The target is an Inhibitor I9 domain-containing protein from leotiomyceta.

Target sequence: MPLYNVTLKQDAPPEELEKAKETAKSQGGTIKHEFSLIKGFTVEYPEDHVGPLQSNDHVHVEEDQEVRTQ

Starting antibody Fv: VH: QVQLQQSGPRLVRPSQTLSLTCAISGDSISRLTAIWSWIRQSPSRGLEWLGRTYLSLTWKDDYAVSVKSRITVNPDTSRNQFTLQLNSVTPEDTALYYCARVYILKRTGKLLIYYWGQGTLVTVSS VL: QSALTQPASVSGSPGQSITISCTGTSSDGGDIDYVSWYQQHPDKAPKVLLYEDSERPSGVSSRFSGSKSGNTASLTISGLQAEDQADYHCSSYDSNLRAVFGGGTKLTVL

Here is the predicted structure of the unmutated complex.
Amino acid sequence: MPLYNVTLKQDAPPEELEKAKETAKSQGGTIKHEFSLIKGFTVEYPEDHVGPLQSNDHVHVEEDQEVRTQ
Amino acid sequence: QVQLQQSGPRLVRPSQTLSLTCAISGDSISRLTAIWSWIRQSPSRGLEWLGRTYLSLTWKDDYAVSVKSRITVNPDTSRNQFTLQLNSVTPEDTALYYCARVYILKRTGKLLIYYWGQGTLVTVSS
Amino acid sequence: QSALTQPASVSGSPGQSITISCTGTSSDGGDIDYVSWYQQHPDKAPKVLLYEDSERPSGVSSRFSGSKSGNTASLTISGLQAEDQADYHCSSYDSNLRAVFGGGTKLTVL
């Protein structure tokens, strides 16, 4: 199931992260983890999901990256 | 691909400031999910984490207790690099210094030191 | 507390299996968290061998496996090969999310 990182942009109001969590849940996402050092969370969507939460003026969304040997 | 290229003097006299630079290619220092760290290695102490900087609303830093009074890690967003400054060095600071990029692992939210610079051997001697 | 103890050296012959231990000392609030393992060949930077106790990065041989029980993590190398001769470091994070490392283990392949 695809995993995405959602992070709060530098100038965004703090409440925009909570709004992003609610939007992700409404899209069928499950919040897997909230980060300790940075303002963000990981969300998992069902494999057949169409259009995860997208980056906007307040949050950045990036897809999970495989850990690889160097 | 992300690469970390280190530079800086290799010989520093006691009581002076050790300064090293880590230049980042293939990624931005301002990436919101990245943590930028310095680690050193010596025969007597092995690998030793020194500190980090990262962007969370503002630039944050965190330092090992052992060096906290002497260390500064600074981002330089205009040059896409970050620096280590260690003040008042002694021969005990002789070590191989690495910069590193730390991942936030998505499944667990845990940290993983993933990309390492090439290392800079710094000798502190008269 | 967050100290990690590794044997200083381990040796084995080609084809054998060896295990390197990494033991955290438990003190109040200092329980060992997820362990990562790094392989370091001479004159090279460390590179990730295992993370989250037992997860292998894509591209790492299945000869490398990891486990953790209580406060002791273990790295097992099966089918030992000459190129496995290197230093091996375990790492974890303390309660303040600061990295801690074991003292390192030199593996000699005889």

All structures and binding effects described here are computational predictions, with no experimental measurement behind them.

## Mutant 1: H:Ser56 to Asp

The mutation is H:Ser56 to Asp in CDR-H2 (H: and L: mark the sequentially numbered heavy and light chains; target residues have no prefix). The serine hydrogen-bonds to the Leu37 backbone and rests against Ile38. Predicted binding is much weaker, so the starting design remains the reference. The mutant cannot be placed reliably on the target, leaving the cause open.

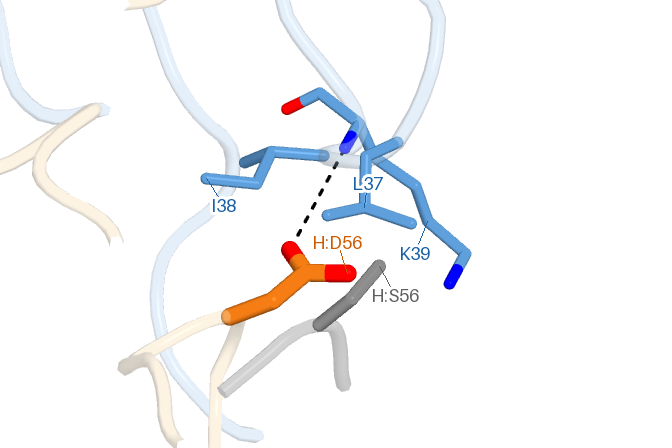
H:Ser56 to Asp, with the old side chain in gray, the new one in orange, and target Leu37, Ile38 and Lys39 in blue. These views use one predicted model apiece and draw its polar contacts as dashes; the text counts only contacts that most of the models share.

## Mutant 2: H:Arg52 to Ala

H:Arg52 to Ala shortens a CDR-H2 side chain that lies against Leu37. The mutation is predicted to diminish binding and is dropped. No dependable model of the complex emerges, so lost cover for Leu37 is only a possible explanation.

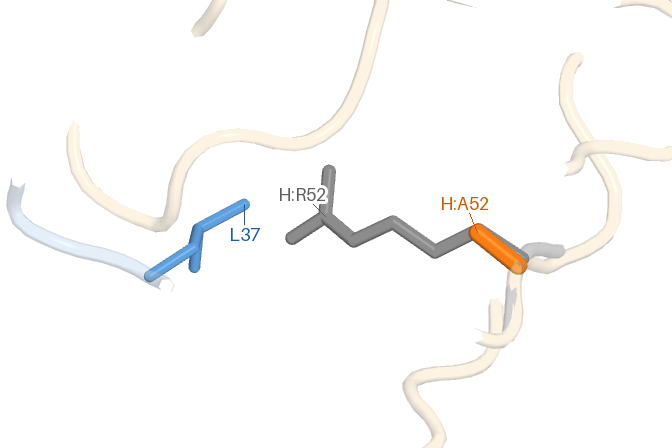
H:Arg52 to Ala beside target Leu37.

## Mutant 3: H:Gly109 to Tyr

In CDR-H3, H:Gly109 to Tyr adds an aromatic ring where glycine only grazes His33 and Phe35. The predicted effect is strongly negative, and glycine stays. The binding geometry becomes uncertain; the loop may need glycine's small size or backbone freedom.

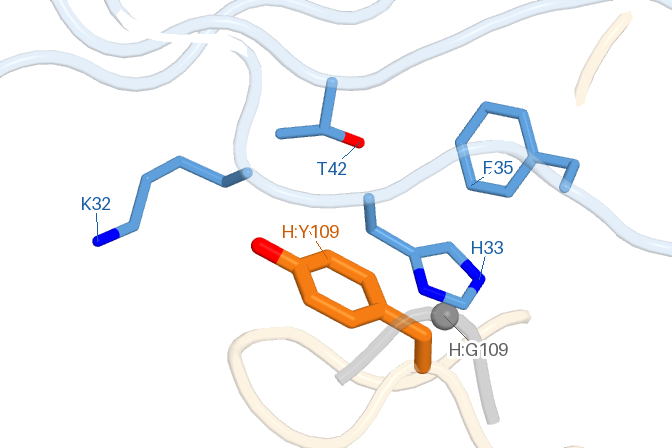
H:Gly109 to Tyr with target Lys32, His33, Phe35 and Thr42.

## Mutant 4: H:Leu32 to Pro

H:Leu32 to Pro changes a CDR-H1 residue that contacts Thr7 and Lys9. Predicted binding is stronger, and this mutant becomes the reference. Proline keeps the Thr7 contact and exchanges Lys9 for His60. Its ring restricts the backbone, which may steady the loop against these two strand residues.

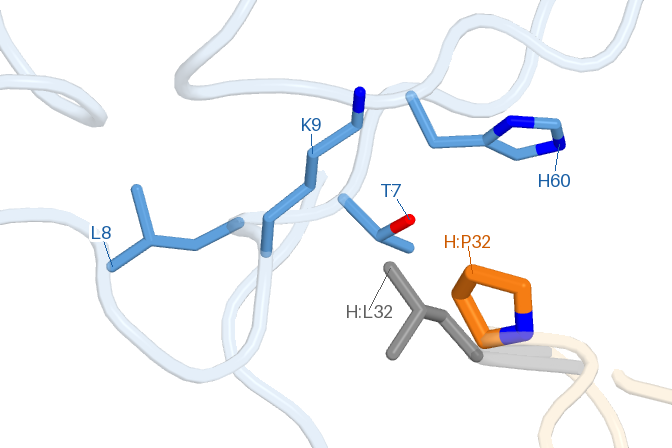
H:Leu32 to Pro with target Thr7, Leu8, Lys9 and His60.

## Mutant 5: H:Ser56 to Asp

With H:Pro32 in place, H:Ser56 to Asp again replaces the serine that bonds to the Leu37 backbone and touches Ile38. The predicted effect is negative, and the reference stands.

Aspartate still touches Ile38 and forms both a salt bridge with Lys39 and a hydrogen bond to its backbone. Elsewhere, H:Leu57 reaches Gln10 and the H:Tyr114 backbone bonds to Gln70. These gains may not repay the lost Leu37 bond and the cost of stripping water from a carboxylate.

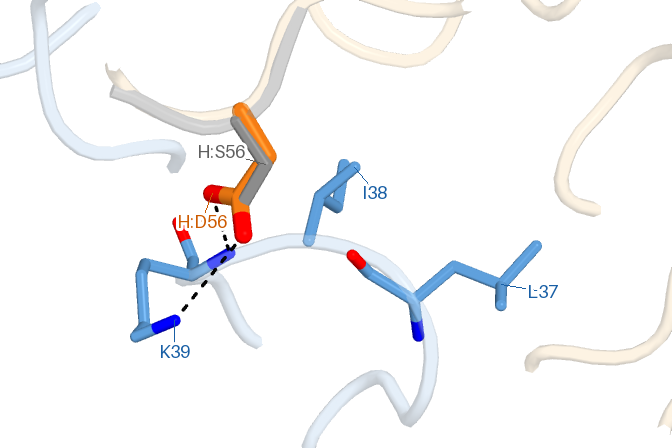
H:Ser56 to Asp near target Leu37, Ile38 and Lys39.

## Mutant 6: H:Arg31 to Asn

H:Arg31 to Asn puts a shorter, neutral amide in CDR-H1, where arginine forms a salt bridge with Glu62. The mutation is predicted to boost binding greatly and joins H:Pro32 in the reference.

Asparagine itself only brushes His60. However, H:Thr33 now packs against Glu62, H:Ile35 meets Ile38, and H:Leu57 makes a main-chain hydrogen bond with the Asp11 backbone. The benefit probably comes from better seating of the surrounding loops, which would outweigh the lost salt bridge.

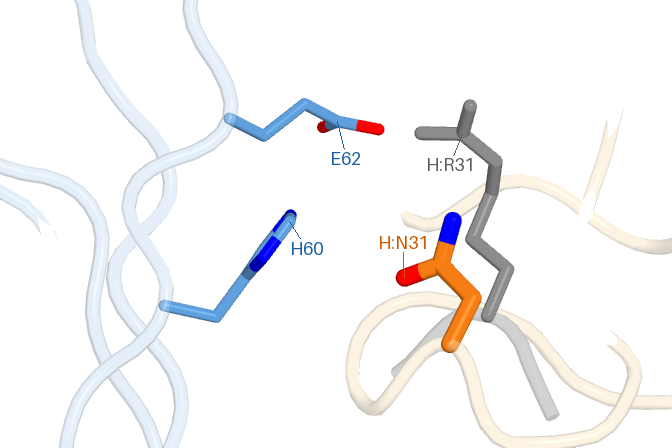
H:Arg31 to Asn with target His60 and Glu62.

## Mutant 7: H:Gly109 to Asp

H:Gly109 to Asp places a charge at the glycine that skims His33 and Phe35. Predicted binding is far weaker, and the mutation is discarded.

Aspartate contacts His33, Phe35 and Ser36, hydrogen-bonding to the Ser36 side chain and backbone. H:Leu111 reaches Leu37, but H:Ile35 loses Ile38, H:Arg52 loses Leu37 and H:Tyr103 loses Gln65. Together with the tyrosine result, this suggests that a side chain here disturbs the wider fit, even when it makes contacts of its own.

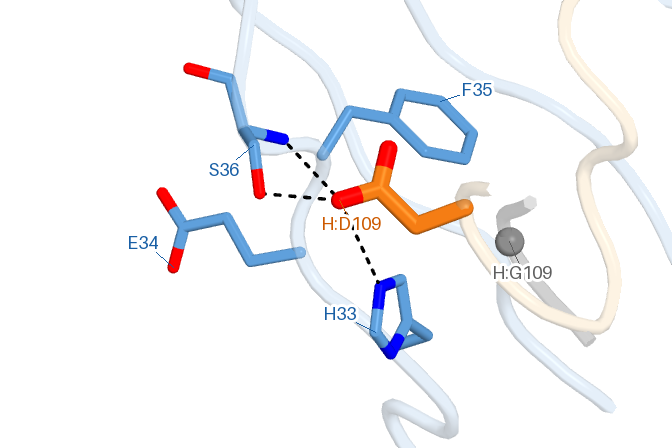
H:Gly109 to Asp with target His33, Glu34, Phe35 and Ser36.

## Mutant 8: H:Asn31 to Thr

H:Asn31 to Thr swaps the amide lightly touching His60 for a beta-branched side chain. The predicted effect is strongly negative, so asparagine is retained. Threonine has no persistent target contact, and H:Leu57 loses Ala12 and Pro14. The earlier gain therefore seems to depend on asparagine's own shape or backbone preferences, beyond the removal of arginine.

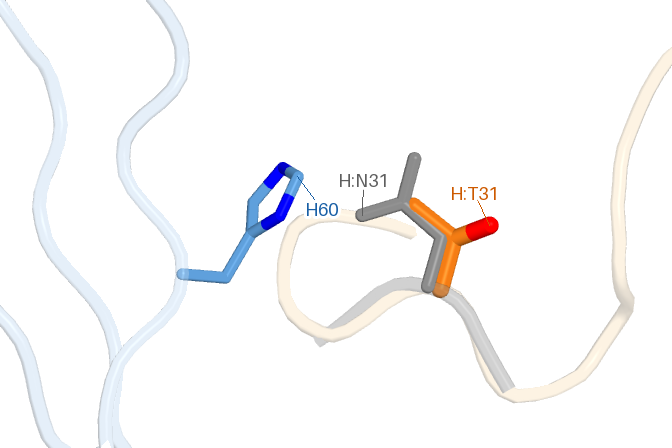
H:Asn31 to Thr beside target His60.

## Mutant 9: H:Ser56 to Asp

H:Ser56 to Asp is now made alongside H:Asn31 and H:Pro32, where the serine's only contact is its bond to the Leu37 backbone. Predicted binding is essentially unchanged, and the reference keeps serine.

Aspartate again touches Ile38 and engages both the charge and the backbone of Lys39, while H:Leu57 loses Pro14. Its own contacts match those in mutant 5, so its cost appears to depend on the surrounding loops.

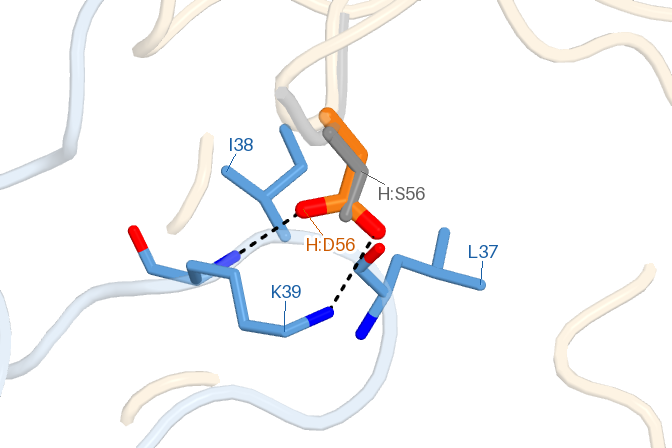
H:Ser56 to Asp alongside target Leu37, Ile38 and Lys39.

## Mutant 10: L:Leu97 to Asp

In CDR-L3, L:Leu97 to Asp replaces a hydrophobic neighbor of Leu37 with an acid. The predicted effect is about neutral, and the mutation is not carried forward. Aspartate keeps the Leu37 contact and adds a hydrogen bond to Ser36, while H:Pro32 loses Thr7. The gain and loss may roughly cancel.

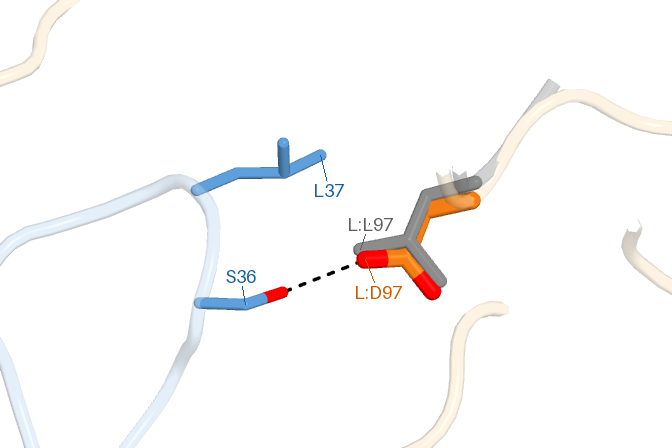
L:Leu97 to Asp with target Ser36 and Leu37.

## Mutant 11: H:Leu55 to Met

H:Leu55 to Met puts a more flexible side chain at a CDR-H2 position resting on Gln10. Predicted binding stays about the same, and leucine remains. Methionine also contacts Gln10, though H:Leu57 loses Pro14. The two similarly sized hydrophobic residues seem to do the same job.

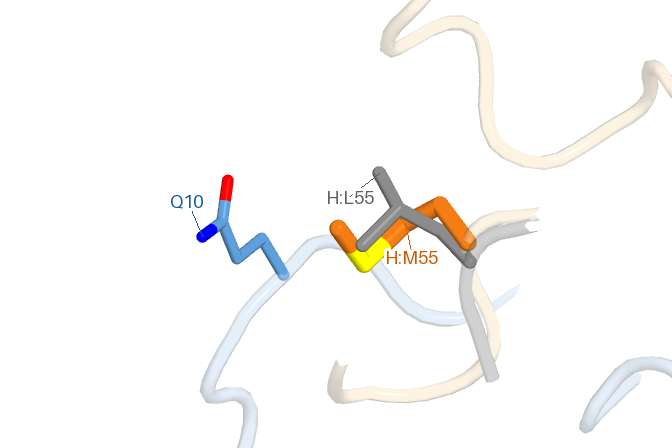
H:Leu55 to Met beside target Gln10.

## Mutant 12: H:Pro32 to Asp

H:Pro32 to Asp replaces the ring that sits against Thr7 and His60. This is predicted to diminish binding sharply, so proline is kept. Aspartate hydrogen-bonds to Thr7, but the packing disappears, and H:Leu57 loses its Asp11 bond and its contacts with Ala12 and Pro14. Proline's advantage over both leucine and aspartate fits a role in shaping CDR-H1.

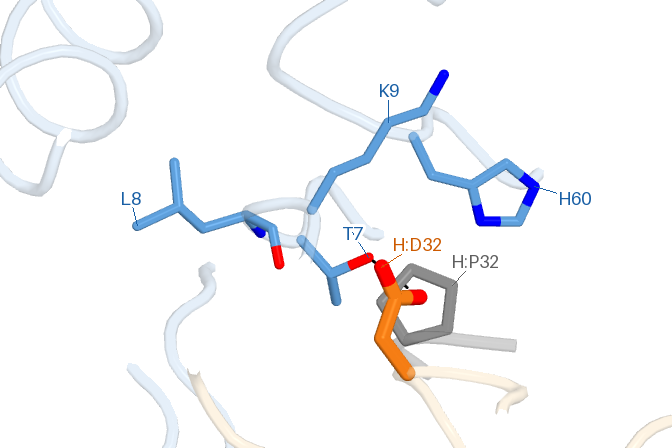
H:Pro32 to Asp with target Thr7, Leu8, Lys9 and His60.

## Mutant 13: H:Thr108 to His

H:Thr108 to His alters a CDR-H3 residue whose backbone hydrogen-bonds to His33. Predicted binding is weaker, leaving the reference as it is. The new histidine makes only marginal contact with target His33, and the bond is gone. Threonine may help hold the backbone in position to form it.

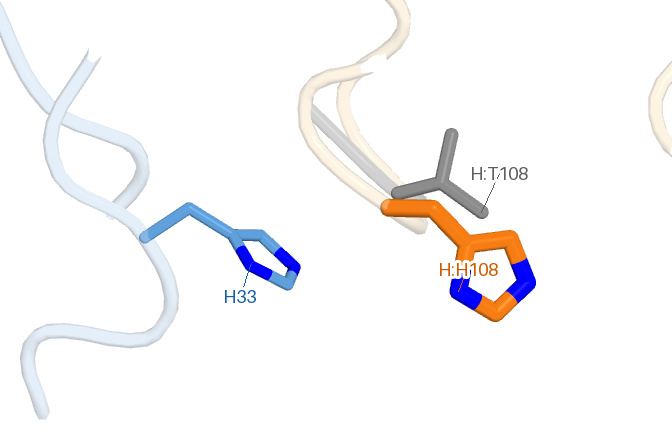
H:Thr108 to His beside target His33.

## Mutant 14: H:Arg101 to Gln

H:Arg101 to Gln neutralizes a CDR-H3 residue in only slight contact with Glu62. The predicted effect is large and negative, and arginine stays. Glutamine finds no lasting target contact, H:Thr33 loses both its hydrogen bond and its packing with Glu62, and H:Leu57 loses Ala12. Arginine may provide favorable charge near Glu62 or brace the neighboring loop.

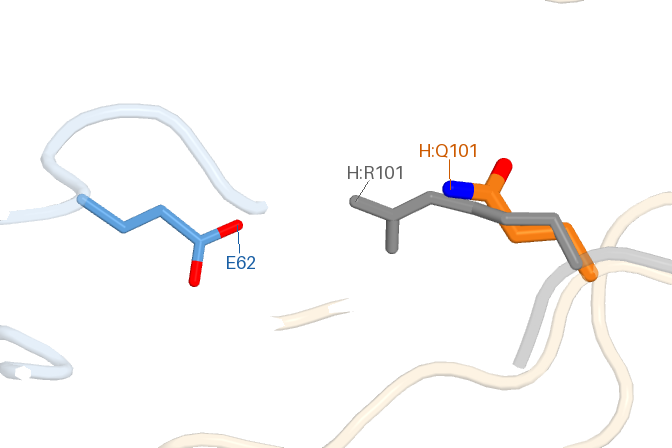
H:Arg101 to Gln near target Glu62.

## Mutant 15: H:Arg101 to Glu

H:Arg101 to Glu reverses the charge of the same arginine at the edge of Glu62. Predicted binding is much weaker, and the mutant is set aside.

Glutamate has no stable target contact. H:Lys106 gains Glu63 and Asp64, and L:Pro57 gains Thr69, but H:Thr33 stops packing against Glu62 and H:Leu57 leaves Ala12 and Pro14. Since neutral glutamine also fares badly, the loss of arginine is a likelier cause than repulsion alone.

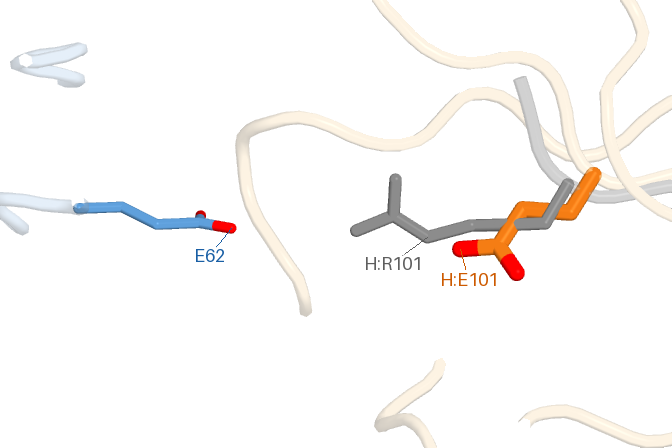
H:Arg101 to Glu near target Glu62.

## Mutant 16: H:Tyr114 to Asp

H:Tyr114 to Asp replaces a CDR-H3 aromatic residue that lies against Val67 and Gln70 and hydrogen-bonds to the Arg68 backbone. The mutation is predicted to diminish binding greatly and is not kept.

Aspartate scarcely reaches Arg68 and Gln70. New contacts appear for H:Tyr103, L:Lys47 and L:Val48, but packing is lost between H:Tyr103 and Val67, H:Thr33 and Glu62, and H:Arg52 and Leu37. A short acid probably cannot supply tyrosine's reach and nonpolar surface along the target's C-terminal stretch.

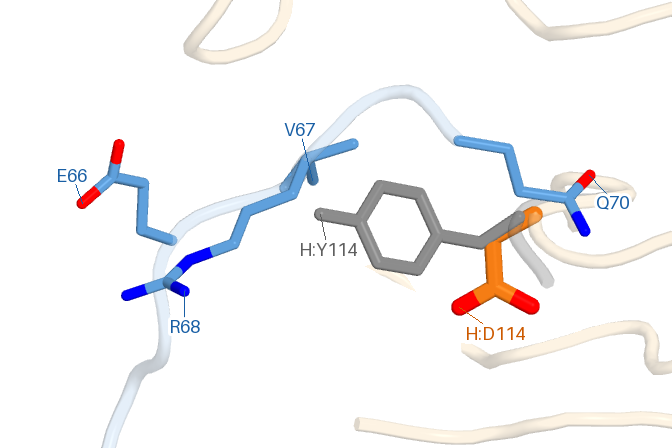
H:Tyr114 to Asp with target Glu66, Val67, Arg68 and Gln70.

## What the predictions favor

The best design overall combines H:Arg31 to Asn with H:Leu32 to Pro, and its predicted binding is much stronger than that of the starting Fv.

Final sequence: VH: QVQLQQSGPRLVRPSQTLSLTCAISGDSISNPTAIWSWIRQSPSRGLEWLGRTYLSLTWKDDYAVSVKSRITVNPDTSRNQFTLQLNSVTPEDTALYYCARVYILKRTGKLLIYYWGQGTLVTVSS VL: QSALTQPASVSGSPGQSITISCTGTSSDGGDIDYVSWYQQHPDKAPKVLLYEDSERPSGVSSRFSGSKSGNTASLTISGLQAEDQADYHCSSYDSNLRAVFGGGTKLTVL

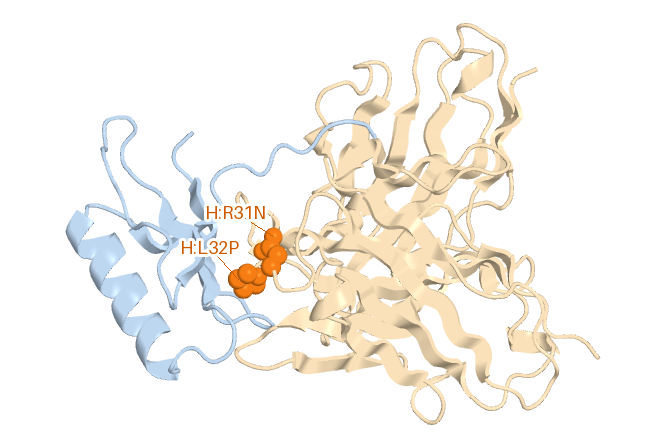
The whole final complex, with the target in pale blue, the binder in pale orange, and the H:Asn31 and H:Pro32 side chains as orange spheres.

In this confidently modelled interface, hydrophobic and aromatic side chains cover two target patches. H:Ile35, H:Tyr54 and H:Ile104, helped by H:Arg52 and L:Leu97, meet the patch formed by Phe35, Leu37 and Ile38. H:Tyr103, H:Tyr114, L:Tyr51 and L:Pro57 surround Val67. Binder backbone hydrogen bonds add to this, linking H:Leu57 to Asp11, H:Ile104 to Asn5 and Gln65, H:Arg107 and H:Thr108 to His33, and L:Ser58 to Val67 and Thr69.

The predictions favor the small amide of H:Asn31 and the rigid ring of H:Pro32 near Thr7 and His60. They also favor keeping the long, basic H:Arg52 and H:Arg101, the compact H:Thr108 and H:Gly109, and the aromatic H:Tyr114. Methionine in place of H:Leu55 and aspartate in place of L:Leu97 are tolerated without gain, while aspartate in place of H:Ser56 is neutral at best.

The predictions argue against adding acids just to win local polar contacts, and against treating lightly contacting residues as free to change: H:Asn31, H:Arg101 and H:Gly109 hardly touch the target, yet replacing them greatly weakens predicted binding.